The starting design was an 84-residue minibinder, modelled against a LON peptidase substrate-binding domain-containing protein from Nitrobacteraceae.

Target sequence: MPINAEYRGPGDLPEVIPVFPLPGALLLPRGQMPLNIFEPRYLSLVDDSLRDGHRLIGMIQPDFSHSRDEAKPALFRVGCVGRITQLAEAGDGRYILELTGISRFKVIEELTVLTAYRQCKVDYFPYLDDFTARK

Starting binder sequence: SGEVKIKAKVLPDPSVTMKVEYKDDKGKEHVEYLNSMQIVILAQKLLKSKDKGAKKALPAILKMNNLILENYKIGGTFTLTVPQ

This is the structural model for those sequences.
């Protein structure tokens, strides 16, 4: 598990997180997910997270069945926040990274933001068991 | 008959591994130990969109992934119903 971070409860996670809507991607607590980041908006997400964020990305699926705008689809209500636990810069400006799942969240609201990537206020309290240590 | 159910138990091991039990469309019982990605792959294989149903498969896959996420509980058991 991450050697330089420990998450014991919702108080160790920010209430507002950037989200990465990715169809078919499923991150679970303690699970690992490789990502190849090449889109400018998501490169900015990673840069911002490393510079003055928490190294956290909220993984969530878009819900196309209830979306009116394919460019900004609706989101499912439940996602999982992951910590960036490995990161490599490719020579062409891409990032190759690994997320490690920490806790599921429910979306409280999506914020109106100036960043190209979306941000949500989230609630971790429905999933307190995700913080339970084993051994 | 007609619905495929995947029963999964989340093991306490820090790797996200689940004991998965299901019965295929021929009635044969299976027990496998799968991580989250492997359960998604299994569910997609059991979903089996027909040639003309492939365009509708994505919403079903996304809904099924969301059900896994909503019902996941470390140390617990959950059941998924795979649309046919």
């Amino acid at each position: 598990m991450p050697i330089n971070a420990e998450y014991r409860g919702p108080g160790d996670l920010p209430e507002v997180i950037p989200v990465f809507p990715l169809p078919g991607a499923l991150l679970l607590p303690r699970g690992q997910m490789p990502l190849n980041i090449f889109e400018p908006r998501y490169l900015s997400l990673v840069d911002d997270s490393l510079r003055d964020g928490h190294r956290l990305i909220g993984m969530i699926q878009p819900d196309f069945s209830h979306s009116r705008d394919e460019a900004k689809p609706a989101l499912f209500r439940v996602g999982c926040v992951g910590r960036i636990t490995q990161l490599a810069e490719a020579g062409d400006g891409r990032y190759i990274l690994e997320l490690t799942g920490i806790s599921r969240f429910k979306v409280i609201e999506e914020l109106t933001v100036l960043t190209a990537y979306r941000q949500c206020k989230v609630d971790y309290f429905p999933y307190l068991d995700d913080f339970t240590a084993r051994k | 008959s007609g619905e495929v159910k995947i029963k999964a138990k989340v093991l306490p091991d820090p790797s996200v591994t689940m004991k998965v039990e299901y019965k295929d469309d021929k009635g044969k019982e299976h027990v496998e130990y799968l991580n989250s990605m492997q359960i998604v792959i299994l569910a997609q294989k059991l979903l089996k969109s027909k040639d003309k149903g492939a365009k509708k498969a994505l919403p079903a896959i996304l809904k099924m992934n969301n059900l896994i996420l909503e019902n996941y509980k470390i140390g617990g058991t959950f059941t998924l119903t795979v649309p046919q």

The binder sat mainly on its second helix. Leu58 and Leu62 lay against the target's Phe64, with Leu62 also reaching Pro23, Gln61 and Phe76. Further along, the binder's Asn65 hydrogen-bonded to the target's Gln61, and Leu69 rested among the target's Leu26, Val78, Gly79 and Arg104. The binder's first helix, second strand and the loop bearing Tyr72 covered the target's stretch from Leu26 to Gly31. All structures and binding changes described here came from a structure prediction model's assessment of each interface, and none was measured. Each candidate was built on the incumbent, the best design up to that point, and compared with it.

The first candidate, Lys73 to Tyr, showed a decline in predicted affinity. This binder loop lysine had only grazed the target's Asp129, and the tyrosine variant could not be placed reliably on the target. A weak attraction between opposite charges may have been lost, although so marginal a contact offered little firm explanation.

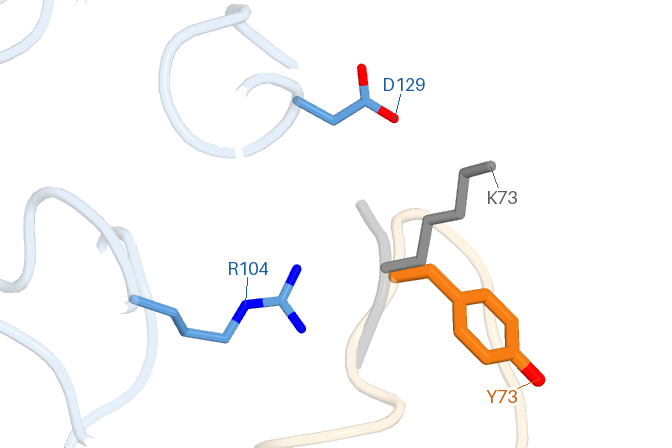
Lys73 to Tyr near the target's Arg104 and Asp129, with the old side chain gray, the new one orange and target residues blue, as in all close-ups. Only one of the repeated predictions is pictured each time, with dashes for its possible hydrogen bonds; only those that persist from model to model count as bonds in the text.

With Leu69 to Val, the complex was predicted to be much looser. From the second helix, the leucine had touched the target's Leu26, Val78, Gly79 and Arg104, and its backbone had hydrogen-bonded to Arg104. The variant yielded no dependable binding arrangement. Valine is shorter, branches close to the backbone and is less at home in a helix, so it probably fitted this site poorly.

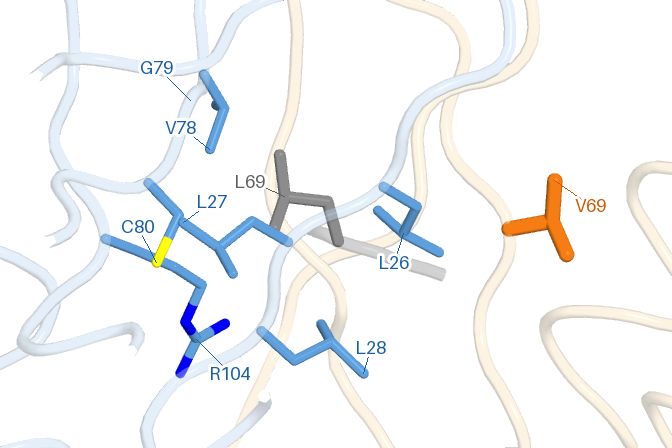
Leu69 to Val, laid onto the earlier design's pose, with the target's Leu26, Val78, Gly79 and Arg104.

Asn65 to His was computed to be roughly neutral for binding. The histidine, in the second helix, gave up the asparagine's hydrogen bond to the target's Gln61 but stayed against that residue and also reached Gly24. The binder's Leu62 lost its packing with Gln61. The hydrogen bond therefore seemed dispensable when another polar side chain filled the space. Asparagine was retained.

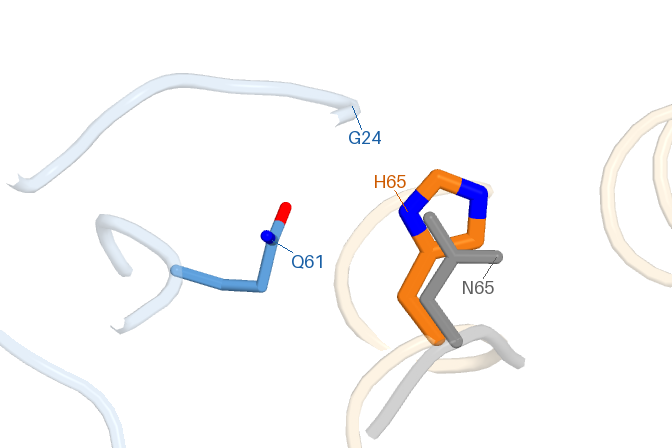
Asn65 to His beside the target's Gly24 and Gln61.

Predicted binding went up with Tyr72 to Phe, and this candidate became the incumbent. Both rings lay in the binder's loop against the target's Leu28, Pro29 and Arg104, and both residues made a backbone hydrogen bond to Arg104. The unchanged contacts did not account for the gain. Possibly the tyrosine hydroxyl had been partly shielded from water without a compensating partner.

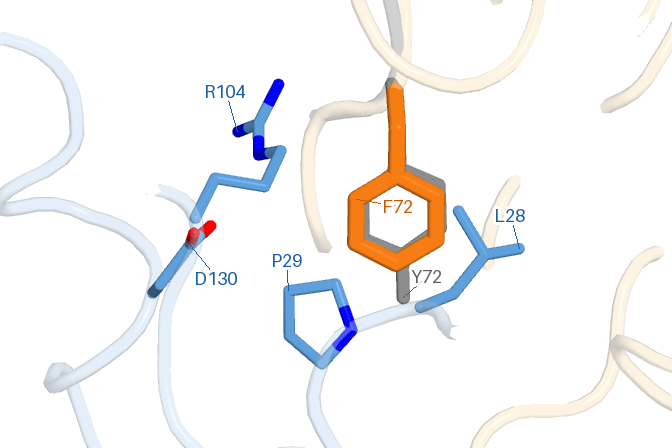
Tyr72 to Phe among the target's Leu28, Pro29, Arg104 and Asp130.

Leu47 to Glu was modelled as probably tighter than the incumbent, and it was carried forward alongside Phe72. Neither residue at this first-helix position touched the target consistently, but the binder settled differently. Its Ser36 gained a hydrogen bond to the backbone of the target's Gly24, and its Met37 met Gly24 and Ala25. Contacts of the binder's Val16, Ser36 and Val40 with Arg30, Leu28 and Leu26, respectively, disappeared. The benefit appeared indirect, perhaps because a charged side chain suited a position outside the interface.

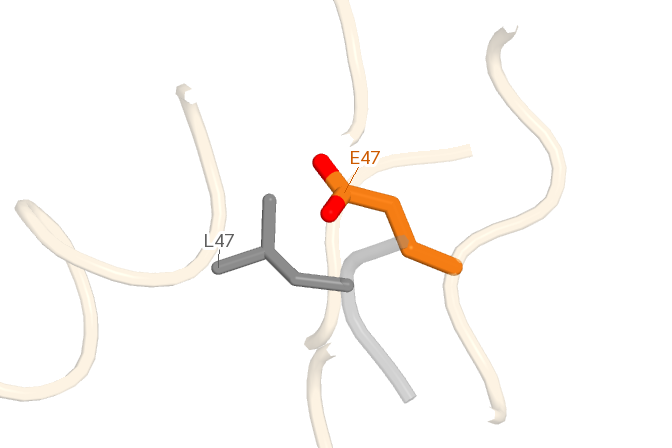
Leu47 to Glu, with the old binder laid onto the new pose and no target residue close enough to be drawn.

Predicted affinity declined with Asn66 to Tyr. The larger side chain in the second helix kept the contact with the target's Phe76 and added Val78. The binder moved, bringing its Val40, Ala43 and Leu58 against the target's Leu22, Pro23 and Phe64, while its Ser36 lost hydrogen bonds to the Gly24 and Leu26 backbones. The ring may have found room only by displacing the binder from a better fit.

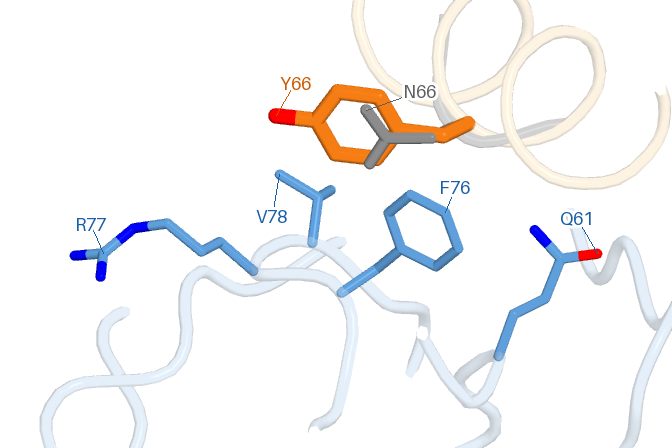
Asn66 to Tyr with the target's Gln61, Phe76, Arg77 and Val78.

The binder bearing Leu69 to Phe was expected to form a far looser complex. Phenylalanine retained the leucine's contacts and spread onto the target's Leu27, Leu28, Gly79 and Cys80. The binder was repositioned, however, and its Ser36 and Met37 lost their interactions around the target's Gly24 and Ala25. Together with the valine result, this suggested a site matched to leucine's size and shape, where touching more of the target was no advantage.

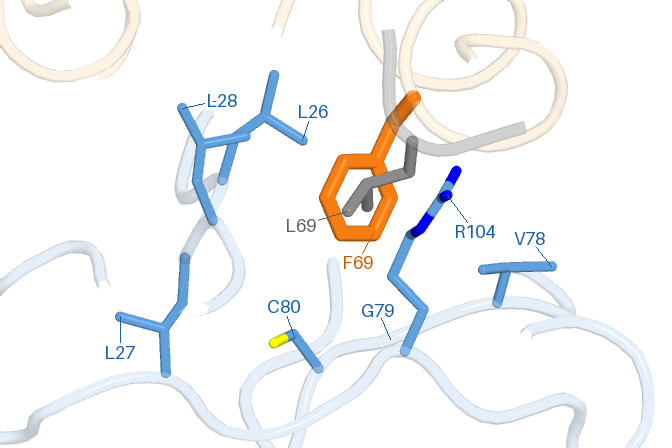
Leu69 to Phe with the target's Leu26 through Leu28, Val78 through Cys80, and Arg104.

Leu58 to Trp was a large predicted loss for binding. In the incumbent this second-helix leucine touched the target's Pro23, and the much bulkier indole found no further partner. Elsewhere, the binder's Val16 reached Leu28 and the Leu62 backbone bonded to Gln61, while Ser36 and Met37 let go of the target's Gly24. Crowding was a plausible cause, though the contacts did not explain the size of the drop.

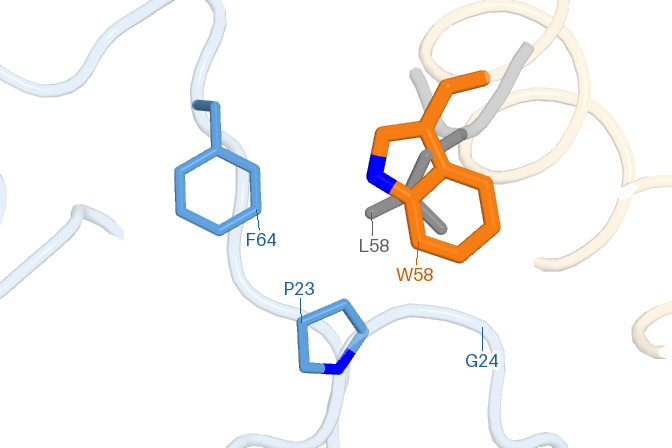
Leu58 to Trp near the target's Pro23, Gly24 and Phe64.

Modelled binding fell sharply with Ile41 to Leu. Neither isomer at this first-helix position made a lasting contact with the target. Even so, the binder's Ser36 lost its hold on the target's Gly24 and Leu26, while second-helix residues gained interactions with Phe64, Gln61 and Gly79. The altered branching may have disturbed the binder's internal packing and thus the presentation of its helices.

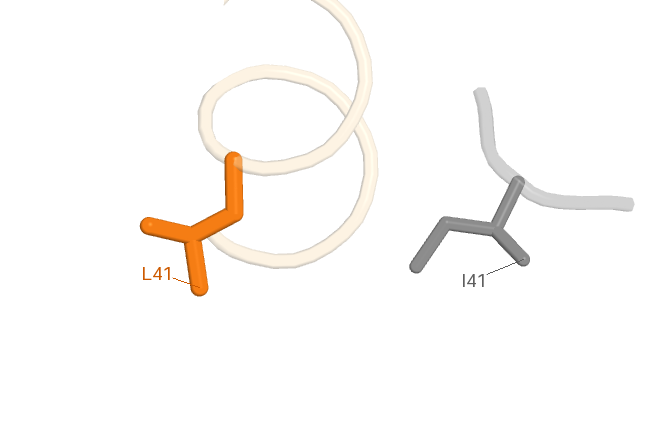
Ile41 to Leu, with the old binder laid onto the new pose and no target residue near enough to appear.

Asn65 to Ser came out as probably looser than the incumbent in the prediction. Asparagine had touched the target's Leu26 and Gln61 and hydrogen-bonded to the latter, whereas serine only skimmed these residues, Gly24 and Ala25. The binder's Met37 also left Gly24 and Ala25 for Pro34. Since histidine had been tolerated without the hydrogen bond, serine's shortcoming was more likely its short reach.

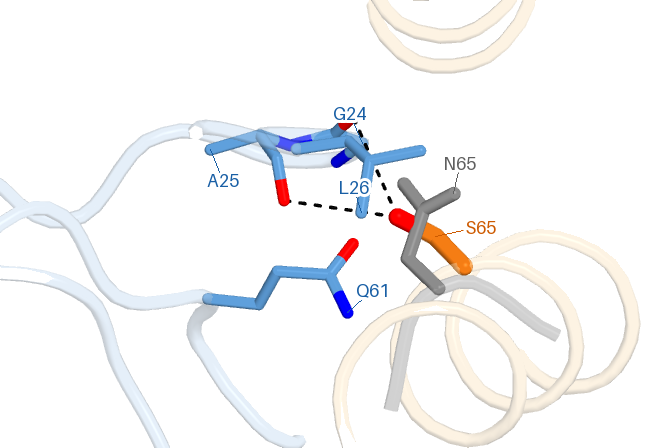
Asn65 to Ser facing the target's Gly24, Ala25, Leu26 and Gln61.

Leu62 to Asn brought a steep decline in computed affinity. The leucine had projected from the second helix onto the target's Pro23, Gln61, Pro62 and Phe64. Asparagine touched Gln61 and Phe76 and made a backbone hydrogen bond to Gln61, but abandoned both prolines and Phe64. A polar amide was apparently a poor substitute against these nonpolar rings.

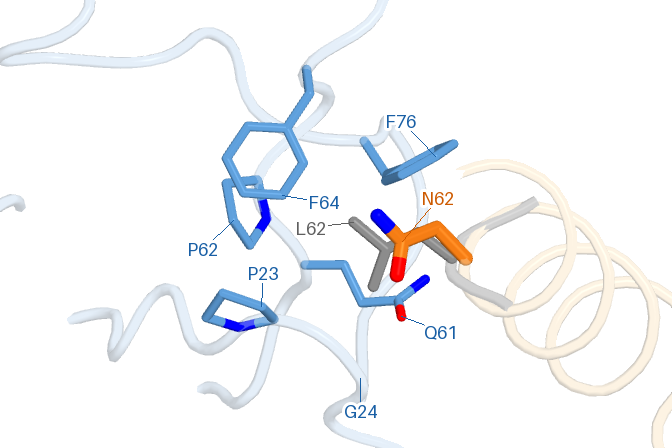
Leu62 to Asn among the target's Pro23, Gln61, Pro62, Phe64 and Phe76.

The modelled complex was much looser with Val16 to Gln. In the incumbent this second-strand valine had no persistent partner on the target. Glutamine hydrogen-bonded to the backbones of the target's Leu26 and Leu28 and lay against Leu27, Leu28 and Gly31, while the binder's Val40 and Leu58 lost Gly24 and Pro23. The new bonds may not have repaid the cost of burying an amide and removing a good strand-forming residue.

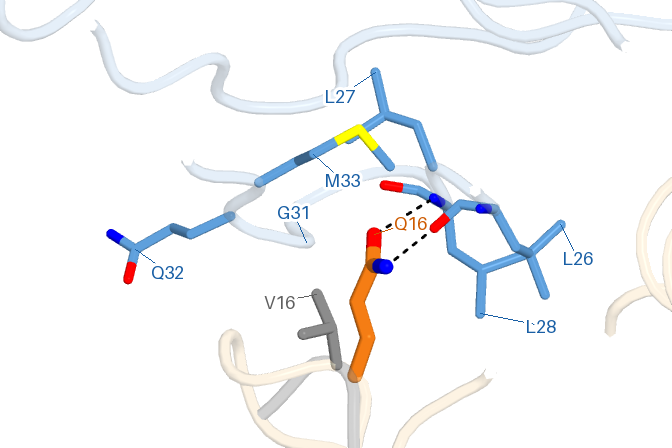
Val16 to Gln beside the target's Leu26, Leu27, Leu28 and Gly31.

Val40 to Thr was a loss for predicted binding. Threonine, nearly the same shape as valine, preserved the first helix's contact with the target's Gly24 and added a hydrogen bond to its backbone. The binder's Ser36 lost its own bond to that backbone. One polar interaction thus seemed merely to replace another, at the expense of a nonpolar methyl group.

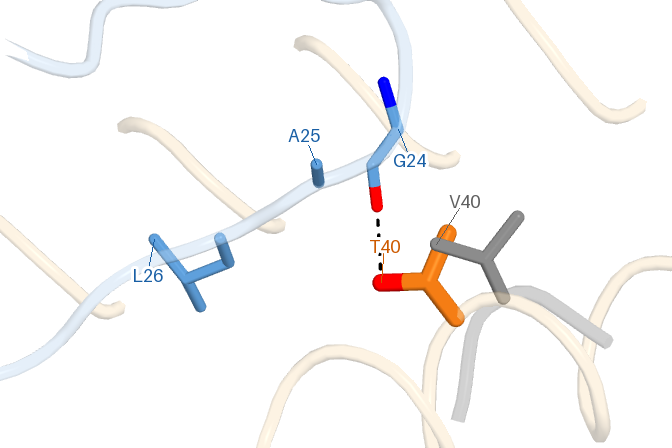
Val40 to Thr, with the old binder laid onto the new pose, next to the target's Gly24, Ala25 and Leu26.

Expected binding went down markedly with Leu62 to Gly. The leucine's packing with the target's Pro23, Pro62 and Phe64 vanished, leaving only glancing contact with Gln61 and Phe76, and the binder changed position. Glycine also tends to destabilize helices. As with asparagine, the likeliest common cause was the loss of nonpolar bulk over this patch.

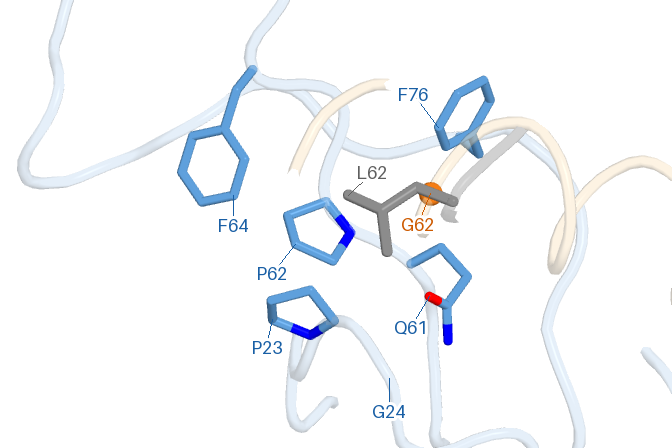
Leu62 to Gly with the target's Pro23, Gln61, Pro62, Phe64 and Phe76.

Ser36 to Phe was predicted to be probably looser than the incumbent. The first-helix serine had touched the target's Leu26 and hydrogen-bonded to the Gly24 and Leu26 backbones. Phenylalanine, unable to make those bonds, lay on Leu26 and Leu28, and the binder moved so that its Met37 left Gly24 and Ala25. A small polar residue appeared to suit this close approach to the target's loop better.

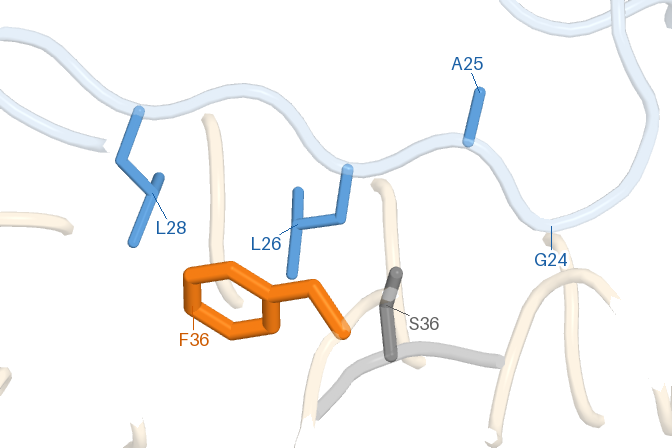
Ser36 to Phe against the target's Gly24, Ala25, Leu26 and Leu28.

Pro59 to Lys gave a large improvement in predicted affinity and produced a new incumbent. The second-helix proline had made no regular contact with the target, and lysine merely brushed its Ser65. The binder adopted a different position, with its Pro14 now against the target's Leu28, Arg30 and Gly31. Its Ser36 lost the bonds to Gly24 and Leu26, so these were evidently not essential. Proline lacks a backbone amide hydrogen and constrains a helix, and its removal may have mattered more than lysine's charge.

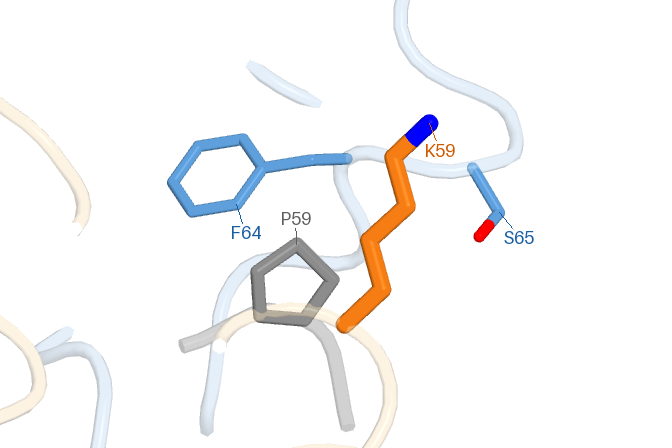
Pro59 to Lys near the target's Phe64 and Ser65.

With Phe72 to Trp, the predicted complex was about as tight as the incumbent's, and phenylalanine was kept. Tryptophan held the loop's contacts with the target's Leu28 and Pro29 but lost Arg104. Meanwhile, the backbone of the binder's Glu70 hydrogen-bonded to Arg104, and its Glu47 reached the target's Phe64. These changes may have offset one another.

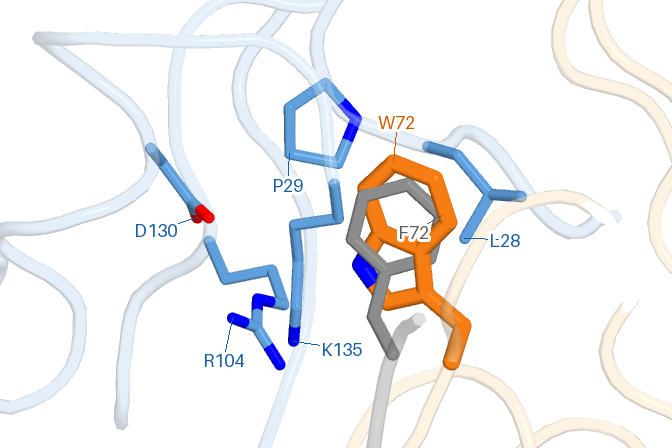
Phe72 to Trp with the target's Leu28, Pro29, Arg104, Asp130 and Lys135.

The best design overall combined Tyr72 to Phe, Leu47 to Glu and Pro59 to Lys. It was predicted to bind far better than the starting design, and its interface was modelled with confidence.

Final binder sequence: SGEVKIKAKVLPDPSVTMKVEYKDDKGKEHVEYLNSMQIVILAQKLEKSKDKGAKKALKAILKMNNLILENFKIGGTFTLTVPQ

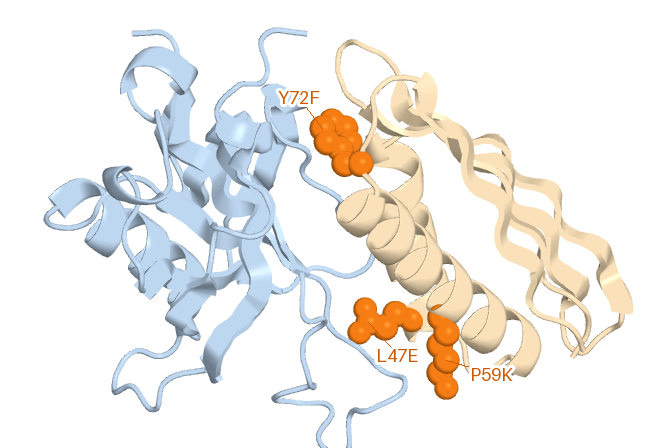
The whole final complex, with the target pale blue, the binder pale orange and side chains that differ from the start shown as orange spheres.

Against this target, the predictions favored a helix anchored by two leucines. The binder's Leu62 covered the target's Pro23, Gln61, Phe64 and Phe76 and needed nonpolar bulk. Its Leu69 lay among the target's Leu26, Val78, Gly79 and Arg104, where both smaller and larger replacements fared badly. Between them, position 65 called for a side chain long enough to rest against the target's Gln61, as asparagine and histidine did. Position 72 suited phenylalanine or tryptophan over the target's Leu28 and Pro29. The binder's Val16 and Val40, which finally met the target's loop at Leu26 and at Leu22 and Ala25, did better than the polar replacements tried, and its Pro14 extended the interface to Arg30 and Gly31.

Outside the main contacts, the predictions favored glutamate over leucine at binder position 47 and lysine over proline at 59, while keeping Ile41 and Lys73. They disfavored the bulky aromatic residues tried at positions 36, 58, 66 and 69. Extra contacts or hydrogen bonds did not by themselves improve predicted binding, and the mutations that did probably acted through the binder's overall fit or the removal of an ill-suited group.